Engineer: The target is the tellurite resistance protein TerB from Bacteroidota, possibly a single domain of it: MFYEELYGELGKLFYYLAAVDGKVHPSEKESLIKLIHQNWEPIESSKDKFGSNQADIIDFSFEYEEEEGFEENEWESFESFYHANRSKFTPGLISNILKTSEAIAASYRKTNKKEQEVLDRMIKLFKS

The starting design is an 82-residue minibinder: MSREEIRERILRRIRRKFREVLKEVLIKGKPKNIRKNKFYLLVQLFAVLMGFGEKLGLDVKEAKRLARSMFKEIEEDVKEEQ

Co-folded model of the target and the binder:
Amino acid sequence: MFYEELYGELGKLFYYLAAVDGKVHPSEKESLIKLIHQNWEPIESSKDKFGSNQADIIDFSFEYEEEEGFEENEWESFESFYHANRSKFTPGLISNILKTSEAIAASYRKTNKKEQEVLDRMIKLFKS
Amino acid sequence: MSREEIRERILRRIRRKFREVLKEVLIKGKPKNIRKNKFYLLVQLFAVLMGFGEKLGLDVKEAKRLARSMFKEIEEDVKEEQ
Repeated sequence: MFYEELYGELGKLFYYLAAVDGKVHPSEKESLIKLIHQNWEPIESSKDKFGSNQADIIDFSFEYEEEEGFEENEWESFESFYHANRSKFTPGLISNILKTSEAIAASYRKTNKKEQEVLDRMIKLFKS
Repeated sequence: MSREEIRERILRRIRRKFREVLKEVLIKGKPKNIRKNKFYLLVQLFAVLMGFGEKLGLDVKEAKRLARSMFKEIEEDVKEEQ
């Protein structure tokens, strides 16, 4: 339950970051999906439900957010989720979220002011 | 039992389970939480389909498409019942 909800929220968050200053083009989406898989796919693959599937779940959520265009504030959703589950956010998990977020911001669009503001909010949130 | 028969039995069980849970979300959920809880349930449906991937003969792209179509059908069915 926590991990499926977490991966759902991460897909929304990563889309929010990728789209913060404009629409994500199809070619950018494919590269972003590859990036997410690189950072969230386990090094030693297994039949573990969460091992090989976590990146796919994040991708599913990312694509759903893109297609449905929810009016809900994705940042506020993630912030609320973090506070409700703060004790479950290990340093390793936080590190991987930040690593993925930084890579998204730096990918095919050089990190701009809007993306850096989202990154700064993430860093501040995880210190709280 | 044929591969298609196995697939159909698995999908029928998944559909029944998620229909019951979605019904509870829509009927008993607080209005402010319904949209979020539907989203989490959709993500869980995808995760379950991926967990059965080998038995269902689904690749990731097919599982994504099936999760969305199945969830939409379940939601329409539950709303029509009401």

How does it sit on the target?

Analyst: All the structures and outcomes here are computed predictions, with no experimental confirmation. The binder lays its second and third helices against an acidic, largely helical surface. From the second helix, Phe39, Tyr40 and Val43 cover the target's stretch from Glu4 to Lys12, while Leu42 and Phe46 meet the area around target Phe60. From the third, Ala67 also touches Phe60, and Lys64 and Arg68 form salt bridges with nearby target glutamates.

Engineer: What does Gly57Gln do in the binder?

Analyst: It is predicted to be harmless, with no gain, so the starting design remains the running best. Position 57 lies in a loop, where neither glycine nor glutamine keeps in contact with the target.

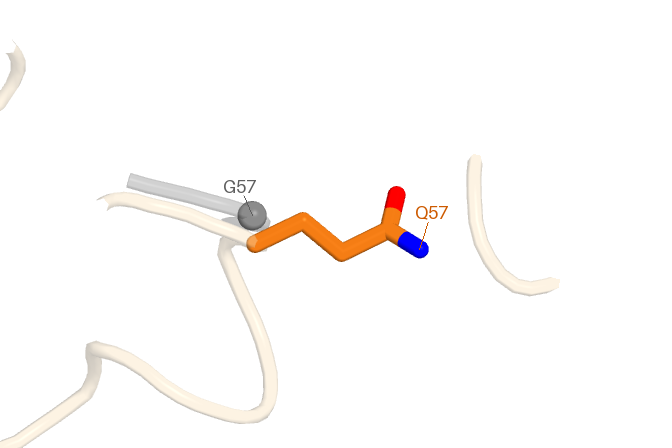
Gly57Gln is shown with the old residue in gray and the new in orange; target residues, blue in these close-ups, are too distant to appear. These views use one predicted model apiece and draw its polar contacts as dashes; only those that persist from model to model count as bonds in the text.

Engineer: And Arg68Lys, in the third helix?

Analyst: The predicted effect is neutral, and arginine stays. Arginine lies against target Phe60 and Tyr64 and pairs with Glu67 and Glu68. Lysine keeps only Phe60 and the Glu67 salt bridge, which appears to be enough.

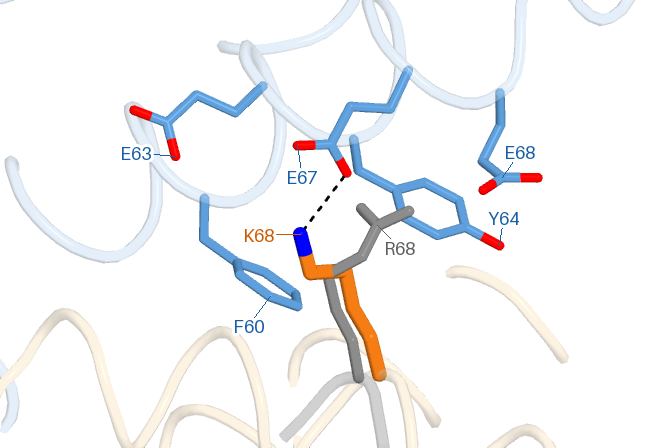
Arg68Lys is shown with target Phe60, Tyr64, Glu67 and Glu68.

Engineer: What about Arg68Trp?

Analyst: That is predicted to destabilize the complex severely. Tryptophan touches target Phe60, Glu63 and Tyr64 but cannot form arginine's salt bridges, and a new one between binder Lys64 and target Asp59 does not compensate. Since lysine is tolerated, positive charge probably matters here.

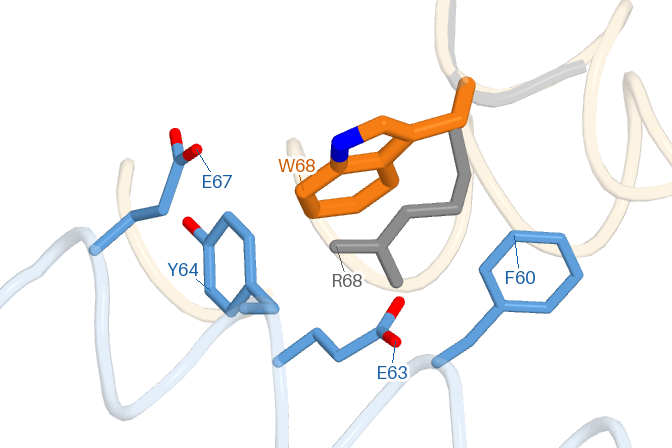
Arg68Trp is shown near target Phe60, Glu63, Tyr64 and Glu67, with the old binder overlaid on the new pose.

Engineer: How does Tyr40Lys fare, in the second helix?

Analyst: Its predicted effect is strongly negative. Tyrosine rests against target Glu5 and Glu9 and hydrogen-bonds to Glu9. Lysine makes a salt bridge with Glu5 but lets go of Glu9, so a complementary charge seems a poor substitute for the ring and its hydroxyl.

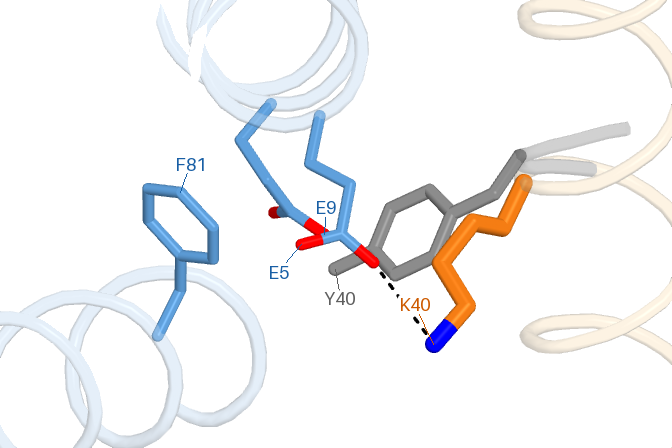
Tyr40Lys appears beside target Glu5, Glu9 and Phe81.

Engineer: And Tyr40Leu?

Analyst: It is also predicted to be very harmful. Leucine still touches target Glu5, but both the packing and the hydrogen bond with Glu9 disappear. A charged and a hydrophobic replacement now share that loss, which suggests that reaching Glu9 is important.

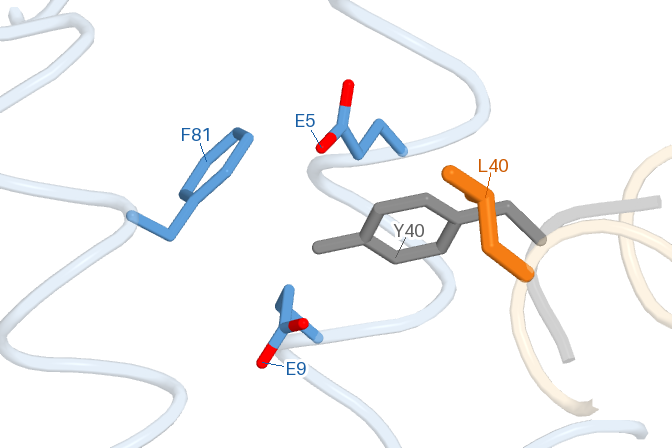
Tyr40Leu appears beside target Glu5, Glu9 and Phe81.

Engineer: What happens with Val43Ile?

Analyst: It is predicted to boost binding, and this mutant becomes the running best. Isoleucine retains valine's contacts with target Glu4 and Gly8 and extends to Phe60 and Ser61. Its extra carbon probably fills space between the target's helices while preserving valine's branching next to the backbone.

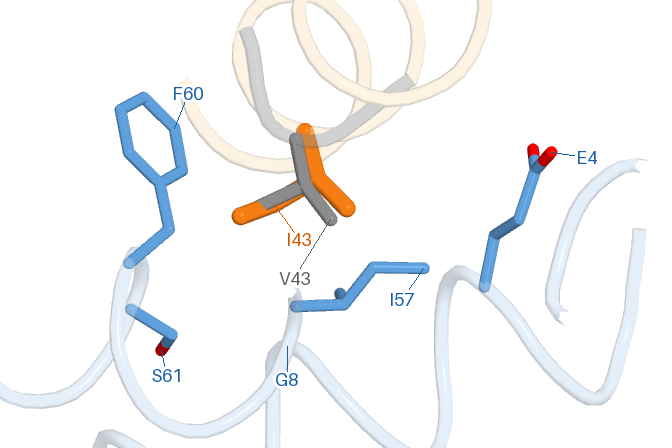
Val43Ile is shown among target Glu4, Gly8, Ile57, Phe60 and Ser61.

Engineer: With Ile43 in place, what about Phe39Gln + Gly51Gln?

Analyst: The pair is predicted to diminish binding sharply. Binder Phe39 spans target Gly8, Lys12 and Tyr64, whereas glutamine keeps only Tyr64 and adds a hydrogen bond to Glu65. Farther along the second helix, position 51 gives up a faint contact with target Phe50, and binder Ile43 also loses target Glu4. Removing the aromatic ring is a plausible cause, but the two mutations cannot be separated.

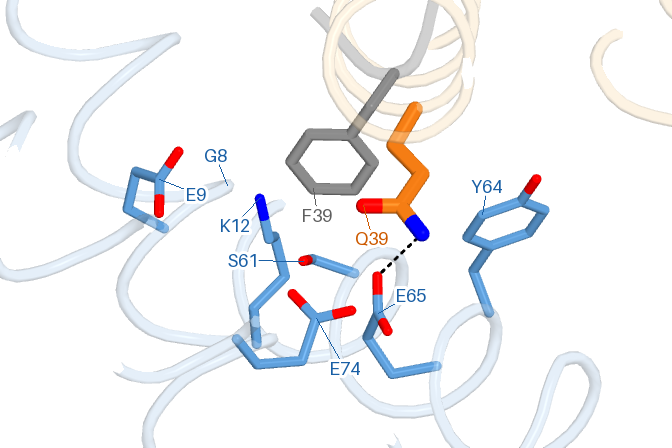
Phe39Gln is shown with target Gly8, Lys12, Tyr64 and Glu65.

Engineer: How about Leu42Phe + Ile43Leu?

Analyst: Together they are predicted to be harmful. Phenylalanine at 42 meets the same target residues as leucine, Phe60 and Tyr64, while leucine at 43 holds on to Gly8 alone. Binder Arg35 gains contacts, but others vanish, including the salt bridge from binder Lys64 to target Glu63. Both positions remain hydrophobic, so shape is the likely problem, at either or both.

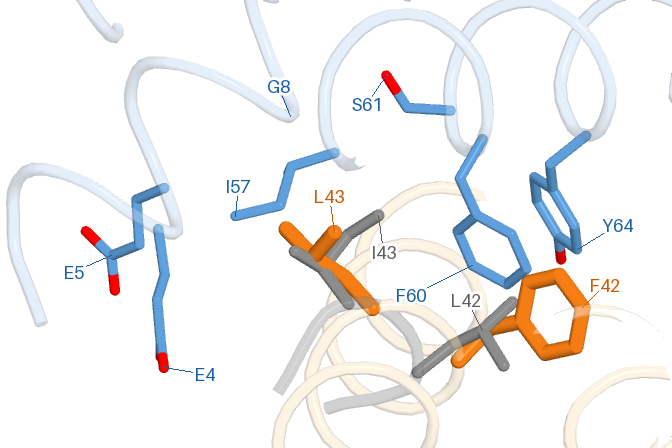
Leu42Phe + Ile43Leu is shown with target Glu4, Gly8, Phe60, Ser61 and Tyr64.

Engineer: What does Arg35Glu + Tyr40Arg do?

Analyst: The predicted effect is negative. Binder Arg35, in the second helix, has a salt bridge with target Glu71. Glutamate instead touches Phe70 and hydrogen-bonds to the Glu71 backbone, but brings like charges together. Arginine at 40 pairs with target Glu5 and loses Glu9, as lysine does. Binder Phe39 also trades target Tyr64 for Glu9 and Phe70. Either repulsion or the missing tyrosine could contribute.

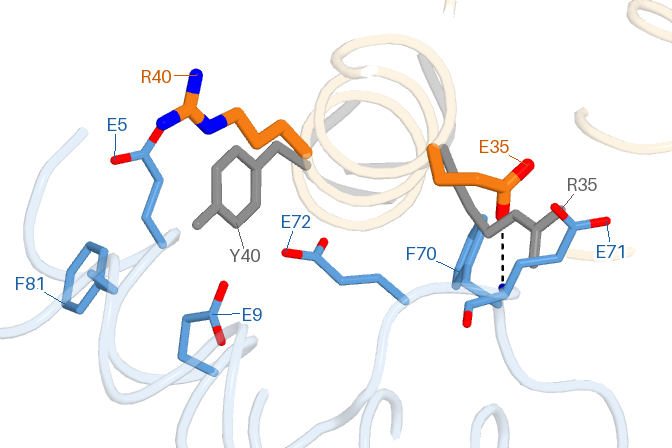
Arg35Glu + Tyr40Arg appears with target Glu5, Glu9, Phe70, Glu71 and Glu72.

Engineer: And Gly57Gln, now on the Ile43 background?

Analyst: Again it is predicted to make essentially no difference, and it is not kept. This loop position has no lasting contact with the target before or after.

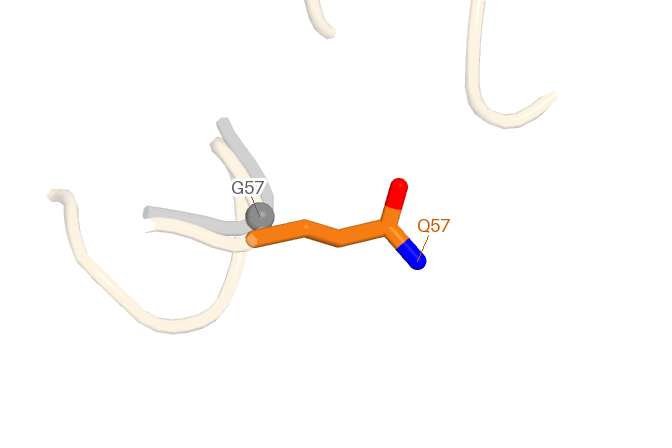
Gly57Gln is shown with no target residue near enough to draw.

Engineer: What about Gly57Gln + Ala63Lys?

Analyst: This mutant is predicted to stabilize the complex and becomes the running best. Neither position, in the loop or the third helix, steadily touches the target before or after. Elsewhere, binder Ala47 gains target Phe50 and binder Met50 gains target Asp56, while binder Arg35 loses its bridge to Glu71. Because Gly57Gln alone is neutral, Lys63 seems to matter, by itself or with Gln57. Added positive charge may suit the acidic target, but no direct contact explains the gain.

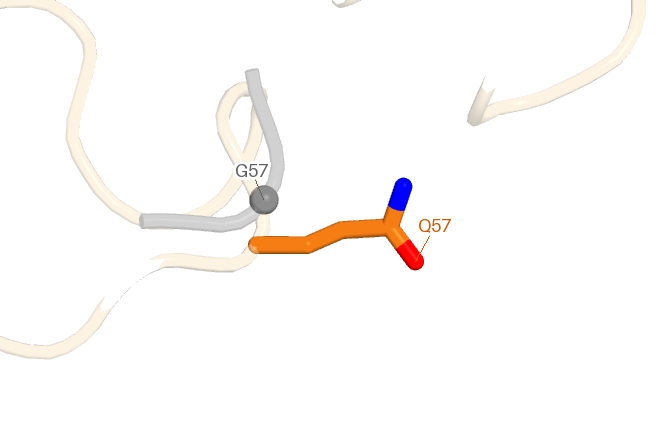
Gly57Gln, one mutation of the pair, is shown with no target residue in range.

Engineer: Carrying those forward, what does Glu54Gly do?

Analyst: It is predicted to be harmless but no help, so the running best stands. Neither residue engages the target from this loop. Removing a negative charge, then, does not automatically improve the design.

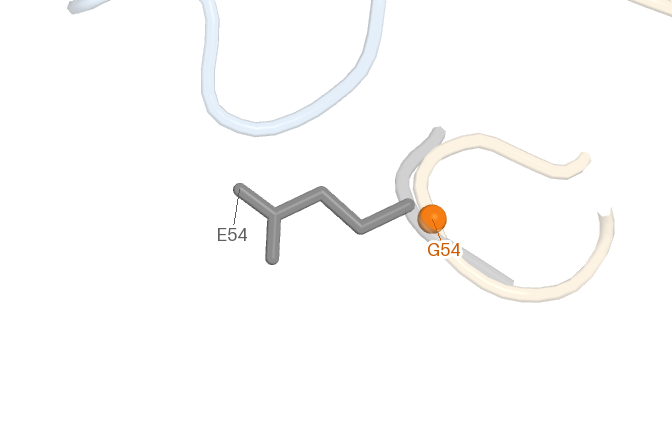
Glu54Gly is shown with no target residue close enough to include.

Engineer: How does Gly51Leu fare?

Analyst: It is predicted to diminish binding. Glycine only grazes target Asn53, and leucine only brushes target Lys49. Binder Ala47 loses target Phe50, although binder Arg35 regains its Glu71 bridge. The added bulk may disturb how this end of the second helix settles.

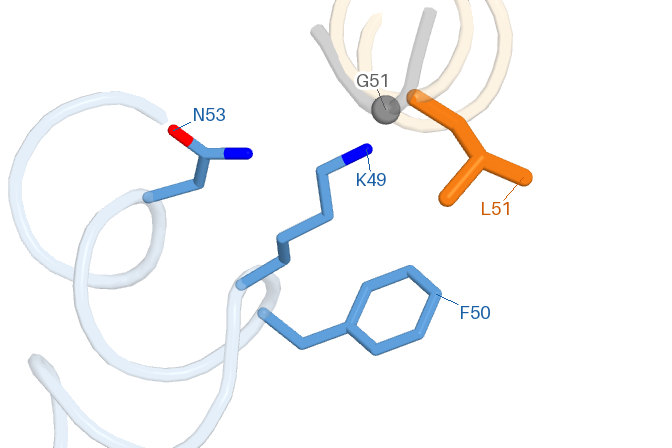
Gly51Leu appears near target Lys49, Phe50 and Asn53.

Engineer: And Ile27Lys + Gly53Ser?

Analyst: Their predicted effect is negative. Position 27 is in the binder's first helix and 53 is in a loop, and neither has a stable target contact in either form. Once more, binder Ala47 loses target Phe50 as binder Arg35 recovers target Glu71. An indirect change in the binder's shape is possible, but the contacts do not single out either mutation.

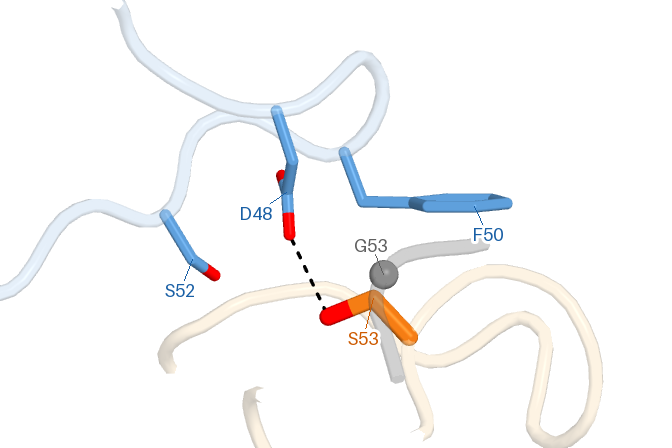
Gly53Ser is shown with target Asp48, Phe50 and Ser52.

Engineer: What happens with Ala67Gln?

Analyst: It is predicted to be very harmful. Alanine's methyl group sits against target Phe60, and with glutamine the binder cannot be placed reliably, so the new contacts are unknown. A longer, polar side chain may simply not fit.

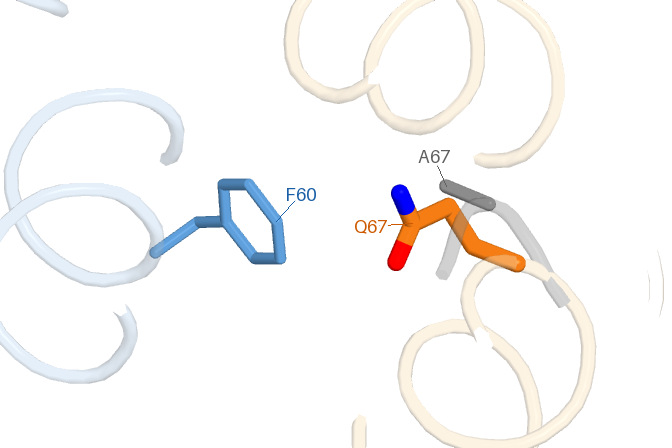
Ala67Gln is shown beside target Phe60.

Engineer: What about Leu42Gln?

Analyst: That is predicted to destabilize the complex greatly. Glutamine still reaches target Phe60 and Tyr64, but its amide is probably a poorer partner for those rings than leucine's hydrocarbon. Binder Ala47, Met50 and Arg68 also lose target Phe50, Asn53 and Tyr64, respectively, and renewed contact between binder Arg35 and target Glu71 does not make up for it.

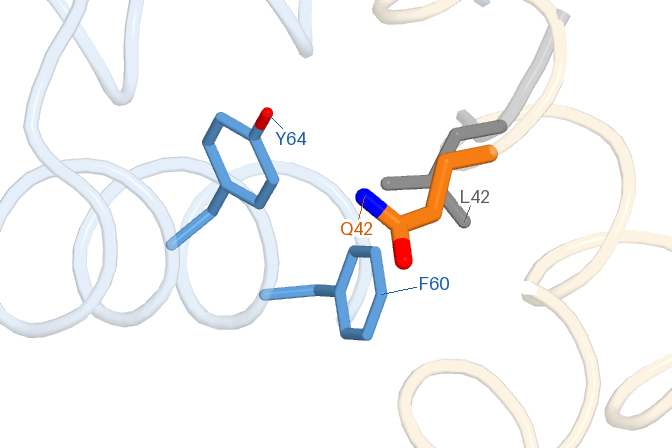
Leu42Gln is shown against target Phe60 and Tyr64.

Engineer: Which design is best overall?

Analyst: The one carrying Val43Ile + Gly57Gln + Ala63Lys, which is predicted to bind better than the start and has a confidently modelled interface: MSREEIRERILRRIRRKFREVLKEVLIKGKPKNIRKNKFYLLIQLFAVLMGFGEKLQLDVKEKKRLARSMFKEIEEDVKEEQ

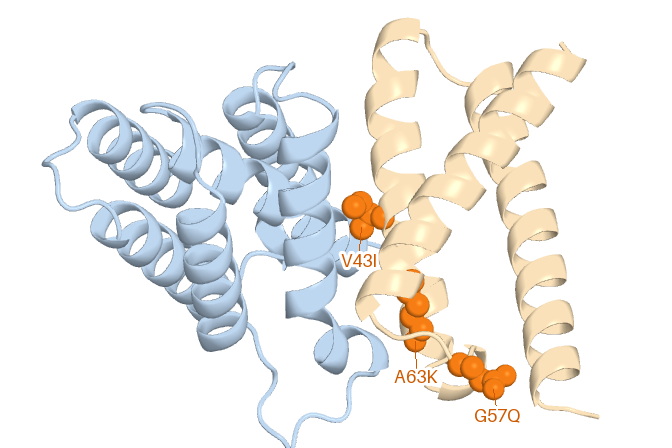
The final complex is shown with the target in pale blue, the binder in pale orange and the side chains changed from the start as orange spheres.

Engineer: So what does this target want from a binder?

Analyst: The predictions favor a closely fitted hydrophobic face over target Gly8, Phe60 and Tyr64. On the binder, that means isoleucine at 43, leucine at 42, a small alanine at 67 and probably an aromatic ring at 39. Phe46, Ala47 and Met50 extend that face, though no mutant tests them. Around it, the predictions favor tyrosine at 40 to reach target Glu9, and arginine or lysine at 68 to pair with target Glu67. Binder Arg35 and Lys64 supply further salt bridges, to target Glu72 and Glu63, and binder Lys63 with Gln57 appears to help indirectly.

They argue against glutamine at binder positions 42 or 67, tryptophan at 68, bulk at 51 and replacing Tyr40, even with a positive residue. Acidic as this target is, positive charge seems useful only where it leaves the close packing and hydrogen bonding intact.